Biochemist: The target is a PadR N-terminal domain-containing transcription regulator from the TACK group.

Its sequence is: MNNSELVRIEWTMFRGMFRLLILSILERSMMKGYHILKVIRQLTGRKPSMSTIHDILTELENKKLIKSITTQTGEKYYQITDIGKRVLNDIRARYKSRIIDILNLVFG

The starting minibinder is: DENETFLELFSKIGVDPVKIALDFFFLIRILFRRGMPERAQIVLNIFLDIVRADIEDDPEKRRRLRRLIREARGVSDEESLEEFFEKLIDLLRN

Predicted structure:
Amino acid sequence: MNNSELVRIEWTMFRGMFRLLILSILERSMMKGYHILKVIRQLTGRKPSMSTIHDILTELENKKLIKSITTQTGEKYYQITDIGKRVLNDIRARYKSRIIDILNLVFG
Amino acid sequence: DENETFLELFSKIGVDPVKIALDFFFLIRILFRRGMPERAQIVLNIFLDIVRADIEDDPEKRRRLRRLIREARGVSDEESLEEFFEKLIDLLRN
């Protein structure tokens, strides 16, 4: 397997994970889109573009999992909704240990 | 609380069943390339259980999946894995 193929495999897996990471980040605190990107870069060591993050944020907002809030100074923040919290918590409660077991089998 | 399947929950965050299948395909392929076919079969069976739960209410898909589960026992390398996942992804789409 060459490096280009490995990068494609990792990127495919990380796109799904970015959705979960964004919901988890916003569960803790509302944030501007750029701050979300910085947290993802720090947590994953990957450097997704802002346009990639913005596309995901738009999709999550269209699905009503997050909402945008504009402050008095015109700054736009994203916040997780009750629907988003419920979906995230359902995934954690039902599949956390299974996901950990799979990752241990593959990378352990 | 558990009225939604794994695949239904992930569809809600924008990850469709075919993308999840591709993720599992790549994880299982890593295990074959590392020379760990027993672990590869374990992860394959985990994904088959996820699919089974998703199609439980569809008798035709249950019959097709039962056939695929028997074929899964013969998945022993990267080539047979690719052939198997083509059939499994077709089941998820149709």

Structural biologist: All the structures and binding outcomes here are computational predictions, and none has been measured.

Biochemist: What happens with threonine in place of the binder's Lys19?

Structural biologist: It is predicted to boost binding and becomes the baseline. Lys19, in helix 2, sits near the target's Arg19, whereas threonine only brushes target Thr12. Relief of repulsion between positive charges probably explains the gain.

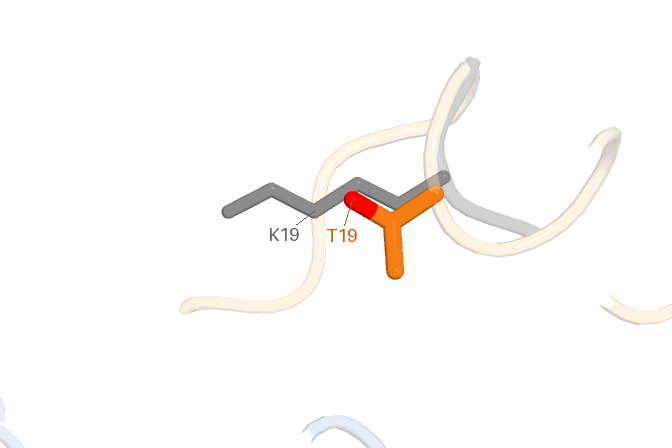
Threonine in place of Lys19, with the old side chain gray and the new orange; target residues, blue in close-ups, are too distant to appear here. Each close-up shows one of several predicted models, with close polar atoms joined by dashes; the text goes by what most predictions agree on, which may be fewer bonds.

Biochemist: And lysine in place of Glu4, with valine in place of Ile30?

Structural biologist: That variant scores below the baseline. In the opening loop, Lys4 removes a negative charge near target Asp90 and adds a backbone hydrogen bond to target Tyr95. In helix 2, Ile30 rests against the target's Val106 and Phe107, but the shorter valine meets its Ile9 instead, possibly leaving that hydrophobic patch less covered.

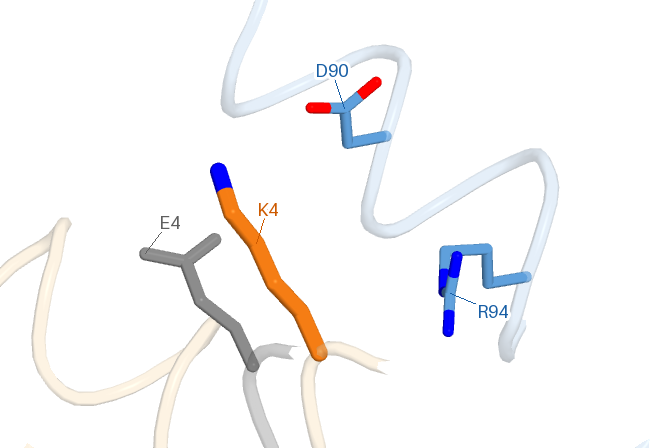
Lysine in place of Glu4, with target Asp90 and Arg94.

Biochemist: What about lysine in place of Glu4 alone?

Structural biologist: Predicted binding is essentially unchanged, so Glu4 stays. Both residues make a backbone hydrogen bond to target Arg94. This points to Val30 as the previous variant's likely liability.

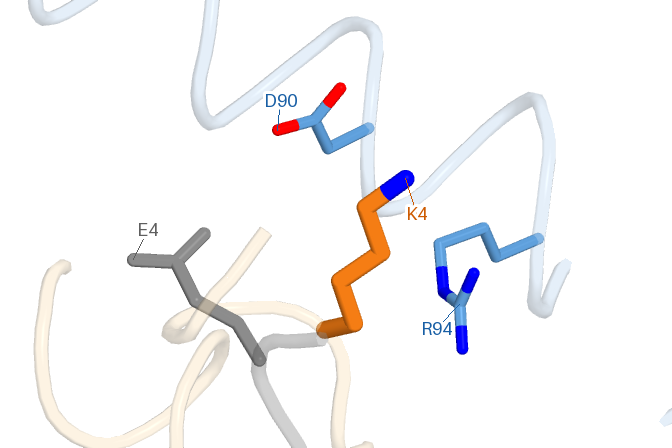
Lysine in place of Glu4 alone, beside target Asp90 and Arg94.

Biochemist: Phenylalanine in place of Leu31?

Structural biologist: The predicted effect is negative. The ring keeps this helix 2 position's contact with target Val106 and also reaches Leu105, but binder Leu27 loses target Phe107, and binder Val43 loses target Leu105. The extra bulk may displace its neighbors.

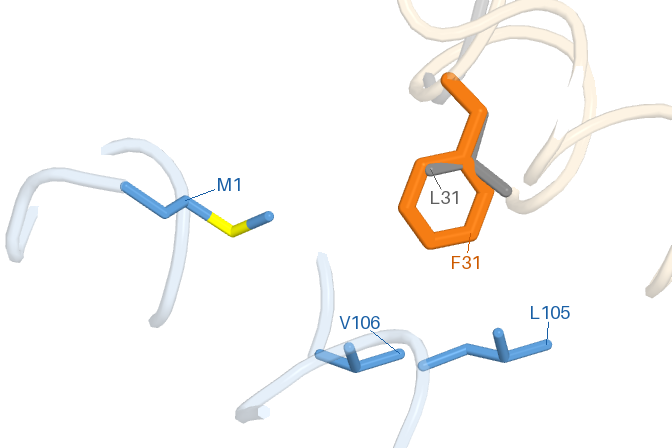
Phenylalanine in place of Leu31, with the old binder overlaid on the new pose, near target Met1, Leu105 and Val106.

Biochemist: Lysine in place of Arg34?

Structural biologist: It scores level with the baseline and isn't kept. Either positive side chain can donate a hydrogen bond from helix 2 to the backbone of target Val106.

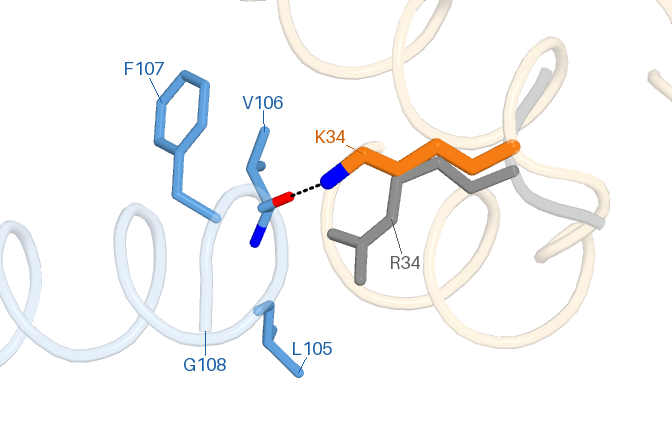
Lysine in place of Arg34, with target Leu105 through Gly108.

Biochemist: How does phenylalanine in place of Asp23 fare?

Structural biologist: This variant is expected to be a stronger binder and becomes the baseline. Both residues lie against target Met13 from helix 2, but a nonpolar ring presumably suits methionine better than a carboxylate does. Binder Leu22 also gains target Thr12, and binder Arg39 bonds to the backbone of target Gly108, although some other contacts lapse.

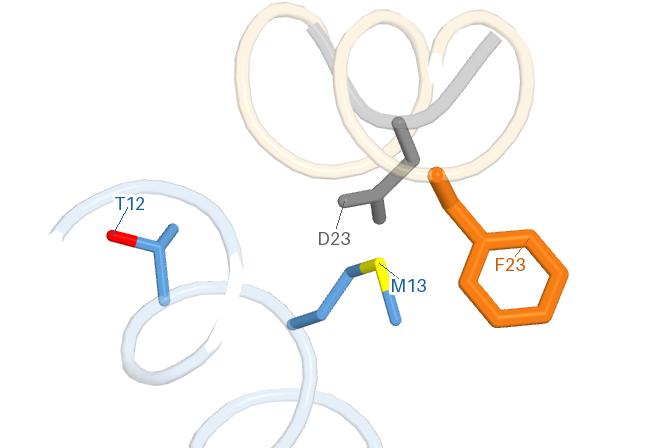
Phenylalanine in place of Asp23, with target Thr12 and Met13.

Biochemist: Alanine in place of Lys12, together with asparagine in place of Leu31?

Structural biologist: The pair is predicted to diminish binding sharply. Ala12, in helix 1, still touches target Val87. Polar Asn31, however, only grazes target Leu105 and Val106, where leucine sat against the latter, and binder Arg34 loses its bond to target Gly108. Lost hydrophobic packing is plausible, but neither substitution is isolated.

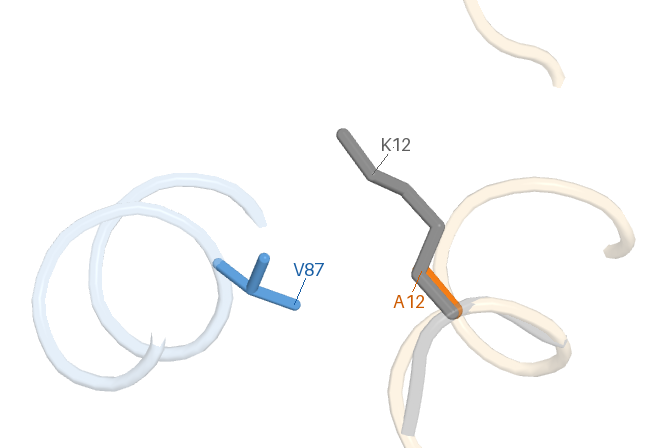
Alanine in place of Lys12, with target Val87.

Biochemist: Methionine in place of Phe6?

Structural biologist: The predicted effect is neutral, and Phe6 remains. Methionine preserves this helix 1 position's packing and backbone hydrogen bond with target Tyr95, so a ring seems dispensable.

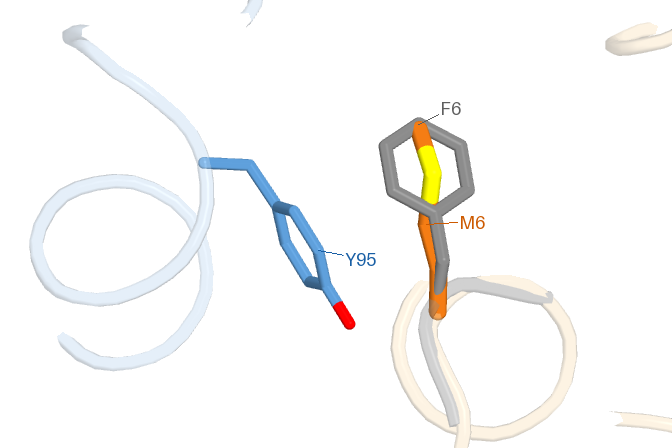
Methionine in place of Phe6, with target Tyr95.

Biochemist: What of tyrosine in place of Leu22 and methionine in place of Phe23?

Structural biologist: That scores far above the baseline, and both are carried forward. Tyr22 keeps leucine's contacts with target Ile9 and Thr12. Met23 retains target Met13 and adds Gly16 and Met17, perhaps because a flexible chain follows the surface better than a ring. Nearby in helix 2, Phe25 picks up target Leu6. The credit belongs to the pair.

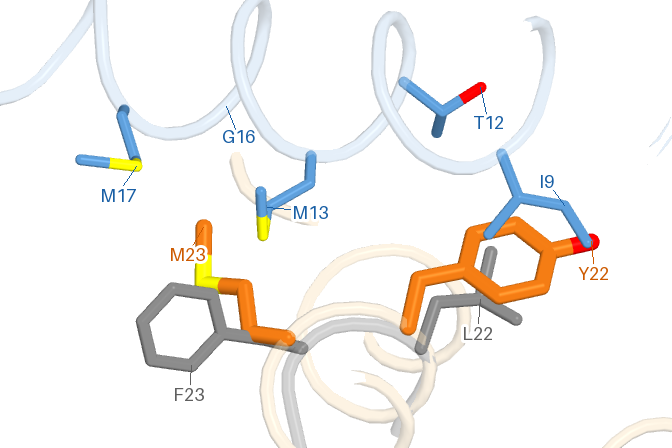
Tyrosine in place of Leu22 and methionine in place of Phe23, with target Ile9, Thr12, Met13, Gly16 and Met17.

Biochemist: Tryptophan in place of Thr5, plus leucine in place of Phe6?

Structural biologist: This is expected to be a much weaker binder. Loop residue Thr5 skims target Tyr95, while tryptophan leans on target Arg94. Leu6 keeps its links to Tyr95. Binder Asp1 and Glu4 lose their backbone hydrogen bonds to Arg94, suggesting a disturbed loop, though either substitution could be responsible.

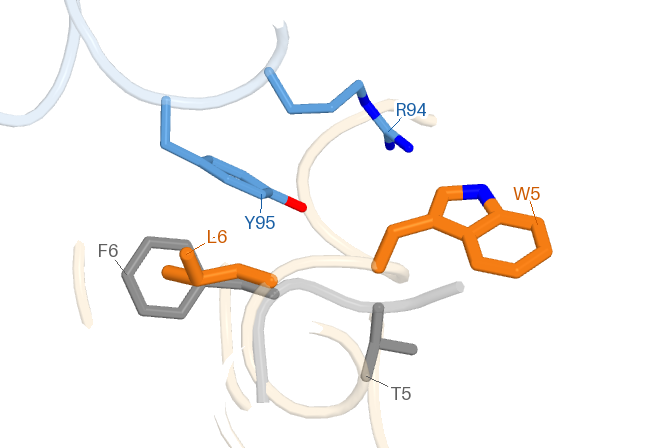
Tryptophan in place of Thr5 and leucine in place of Phe6, with target Arg94 and Tyr95.

Biochemist: Proline in place of Leu9, with aspartate in place of Glu82?

Structural biologist: The predicted effect is strongly negative. Leu9 lies against the target's Asp90, Ile91 and Tyr95; proline meets only its Arg94 and Tyr95, and may distort helix 1. In helix 5, the shorter Asp82 still touches target Met1 but loses the hydrogen bond to its backbone. Their contributions can't be separated.

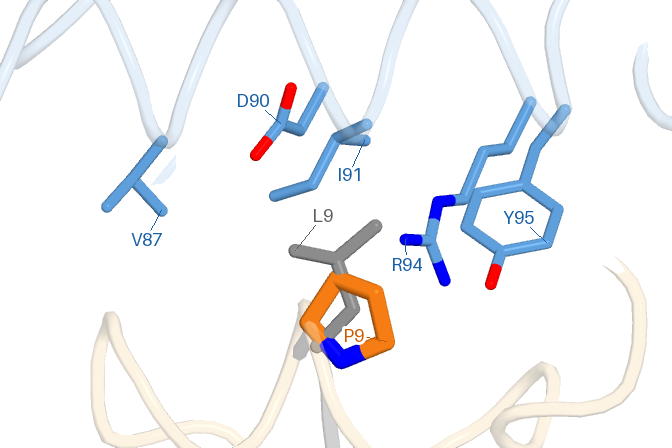
Proline in place of Leu9, with target Val87, Asp90, Ile91, Arg94 and Tyr95.

Biochemist: Tryptophan in place of Asp1 and threonine in place of Tyr22?

Structural biologist: The variant scores far below the baseline. At the binder's tip, Trp1 gives up a backbone hydrogen bond to target Arg94 and finds no stable partner. Thr22 keeps target Ile9 but loses Thr12, while binder Met23 and Phe25 lose target Met17 and Leu6, respectively. A large residue at 22 may support that whole patch, though Trp1 could also matter.

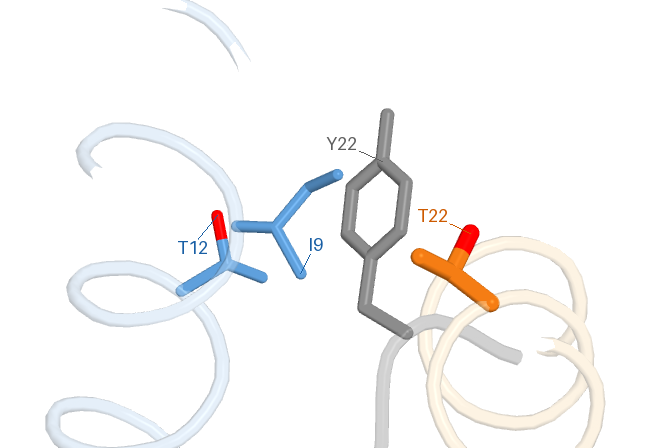
Threonine in place of Tyr22, with target Ile9 and Thr12.

Biochemist: And tyrosine in place of Phe10?

Structural biologist: It is predicted to diminish binding greatly. Either ring contacts target Ile91 from helix 1, so the contacts don't explain it. Burying a hydroxyl in nonpolar surroundings is one possible cost.

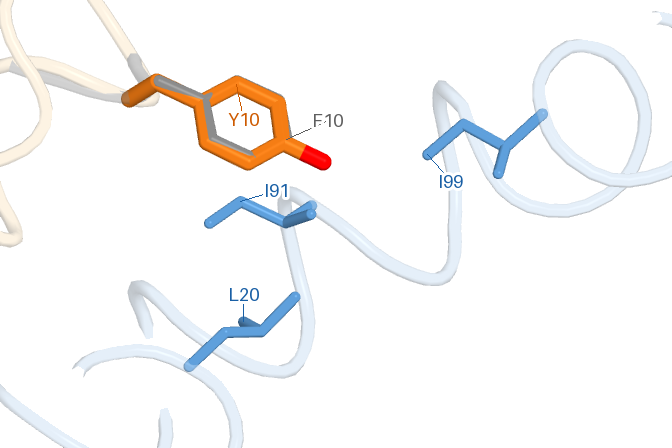
Tyrosine in place of Phe10, with target Leu20, Ile91 and Ile99.

Biochemist: Aspartate in place of Glu4, with methionine in place of Phe6?

Structural biologist: A weaker binder is expected. Met6 again preserves the contacts with target Tyr95. In this baseline Glu4 has a salt bridge to target Arg94, and the shorter aspartate keeps only the backbone bond. That loss may be responsible, although lysine was tolerated here in an earlier baseline that lacked the bridge.

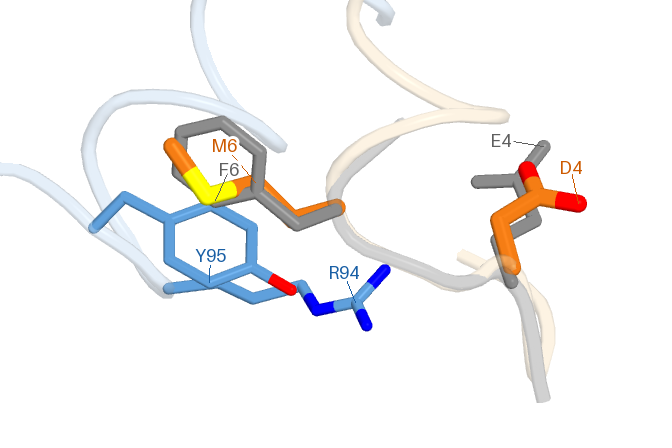
Aspartate in place of Glu4 and methionine in place of Phe6, with target Arg94 and Tyr95.

Biochemist: Methionine in place of Glu82?

Structural biologist: It scores about the same, so Glu82 stays. Methionine still touches target Met1 without bonding to its backbone, suggesting that this hydrogen bond contributes little.

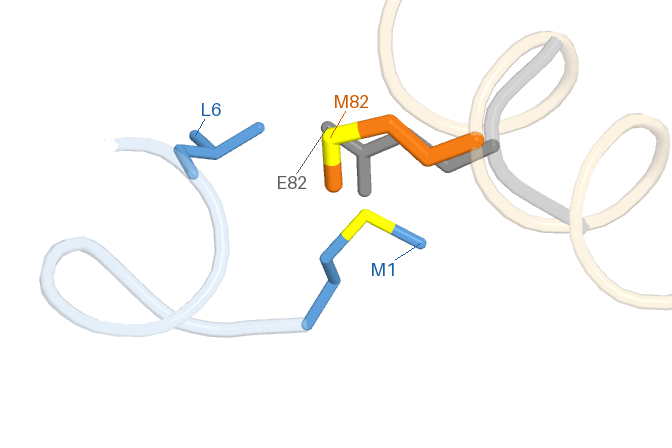
Methionine in place of Glu82, with target Met1 and Leu6.

Biochemist: Proline in place of Glu2?

Structural biologist: No real change in binding is predicted, and the baseline stands. Either loop residue makes only glancing contact with target Arg94.

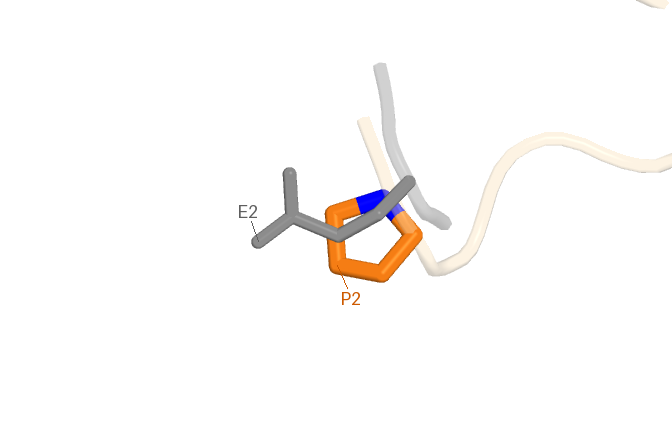
Proline in place of Glu2, with no target residue near enough to draw.

Biochemist: Which design is best overall?

Structural biologist: The one with threonine in place of Lys19, tyrosine in place of Leu22 and methionine in place of Asp23. It is expected to be a much stronger binder than the start, and its interface is confidently predicted.

Its sequence is: DENETFLELFSKIGVDPVTIAYMFFFLIRILFRRGMPERAQIVLNIFLDIVRADIEDDPEKRRRLRRLIREARGVSDEESLEEFFEKLIDLLRN

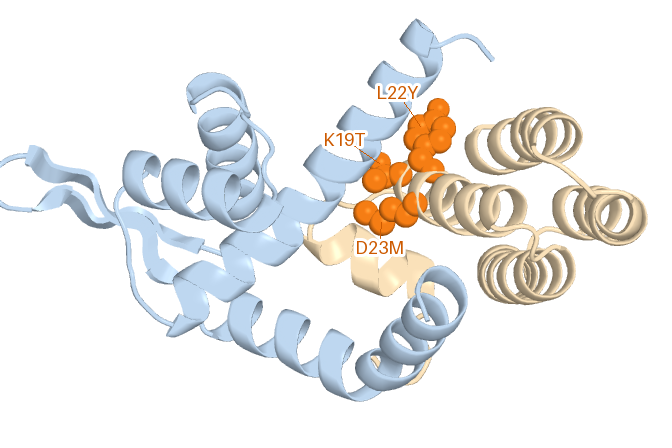
The final complex, with the target pale blue, the binder pale orange and the substituted Thr19, Tyr22 and Met23 side chains as orange spheres.

Biochemist: So what does this target want from a binder?

Structural biologist: The predictions favor a closely fitted hydrophobic face. In helix 1, Phe6, Leu9, Phe10 and Ile13 cover the target around Ile91 and Tyr95. In helix 2, they favor an uncharged residue at 19, and a large residue at 22 paired with a flexible nonpolar one at 23, along target Ile9 to Met17. Aliphatic Leu27, Ile30 and Leu31 cover target Val106 and Phe107. At the edges, binder Arg34 and Arg39 donate hydrogen bonds to the target's C-terminal backbone, and the opening loop holds target Arg94.

They disfavor positive charge near target Arg19 and, in the binder, a carboxylate at 23, a ring hydroxyl at 10 and extra bulk at 31. Less certainly, since these came in pairs, they argue against smaller residues at 22 or 30, a polar one at 31, proline in helix 1, and tryptophan or a shortened Glu4 in the opening loop.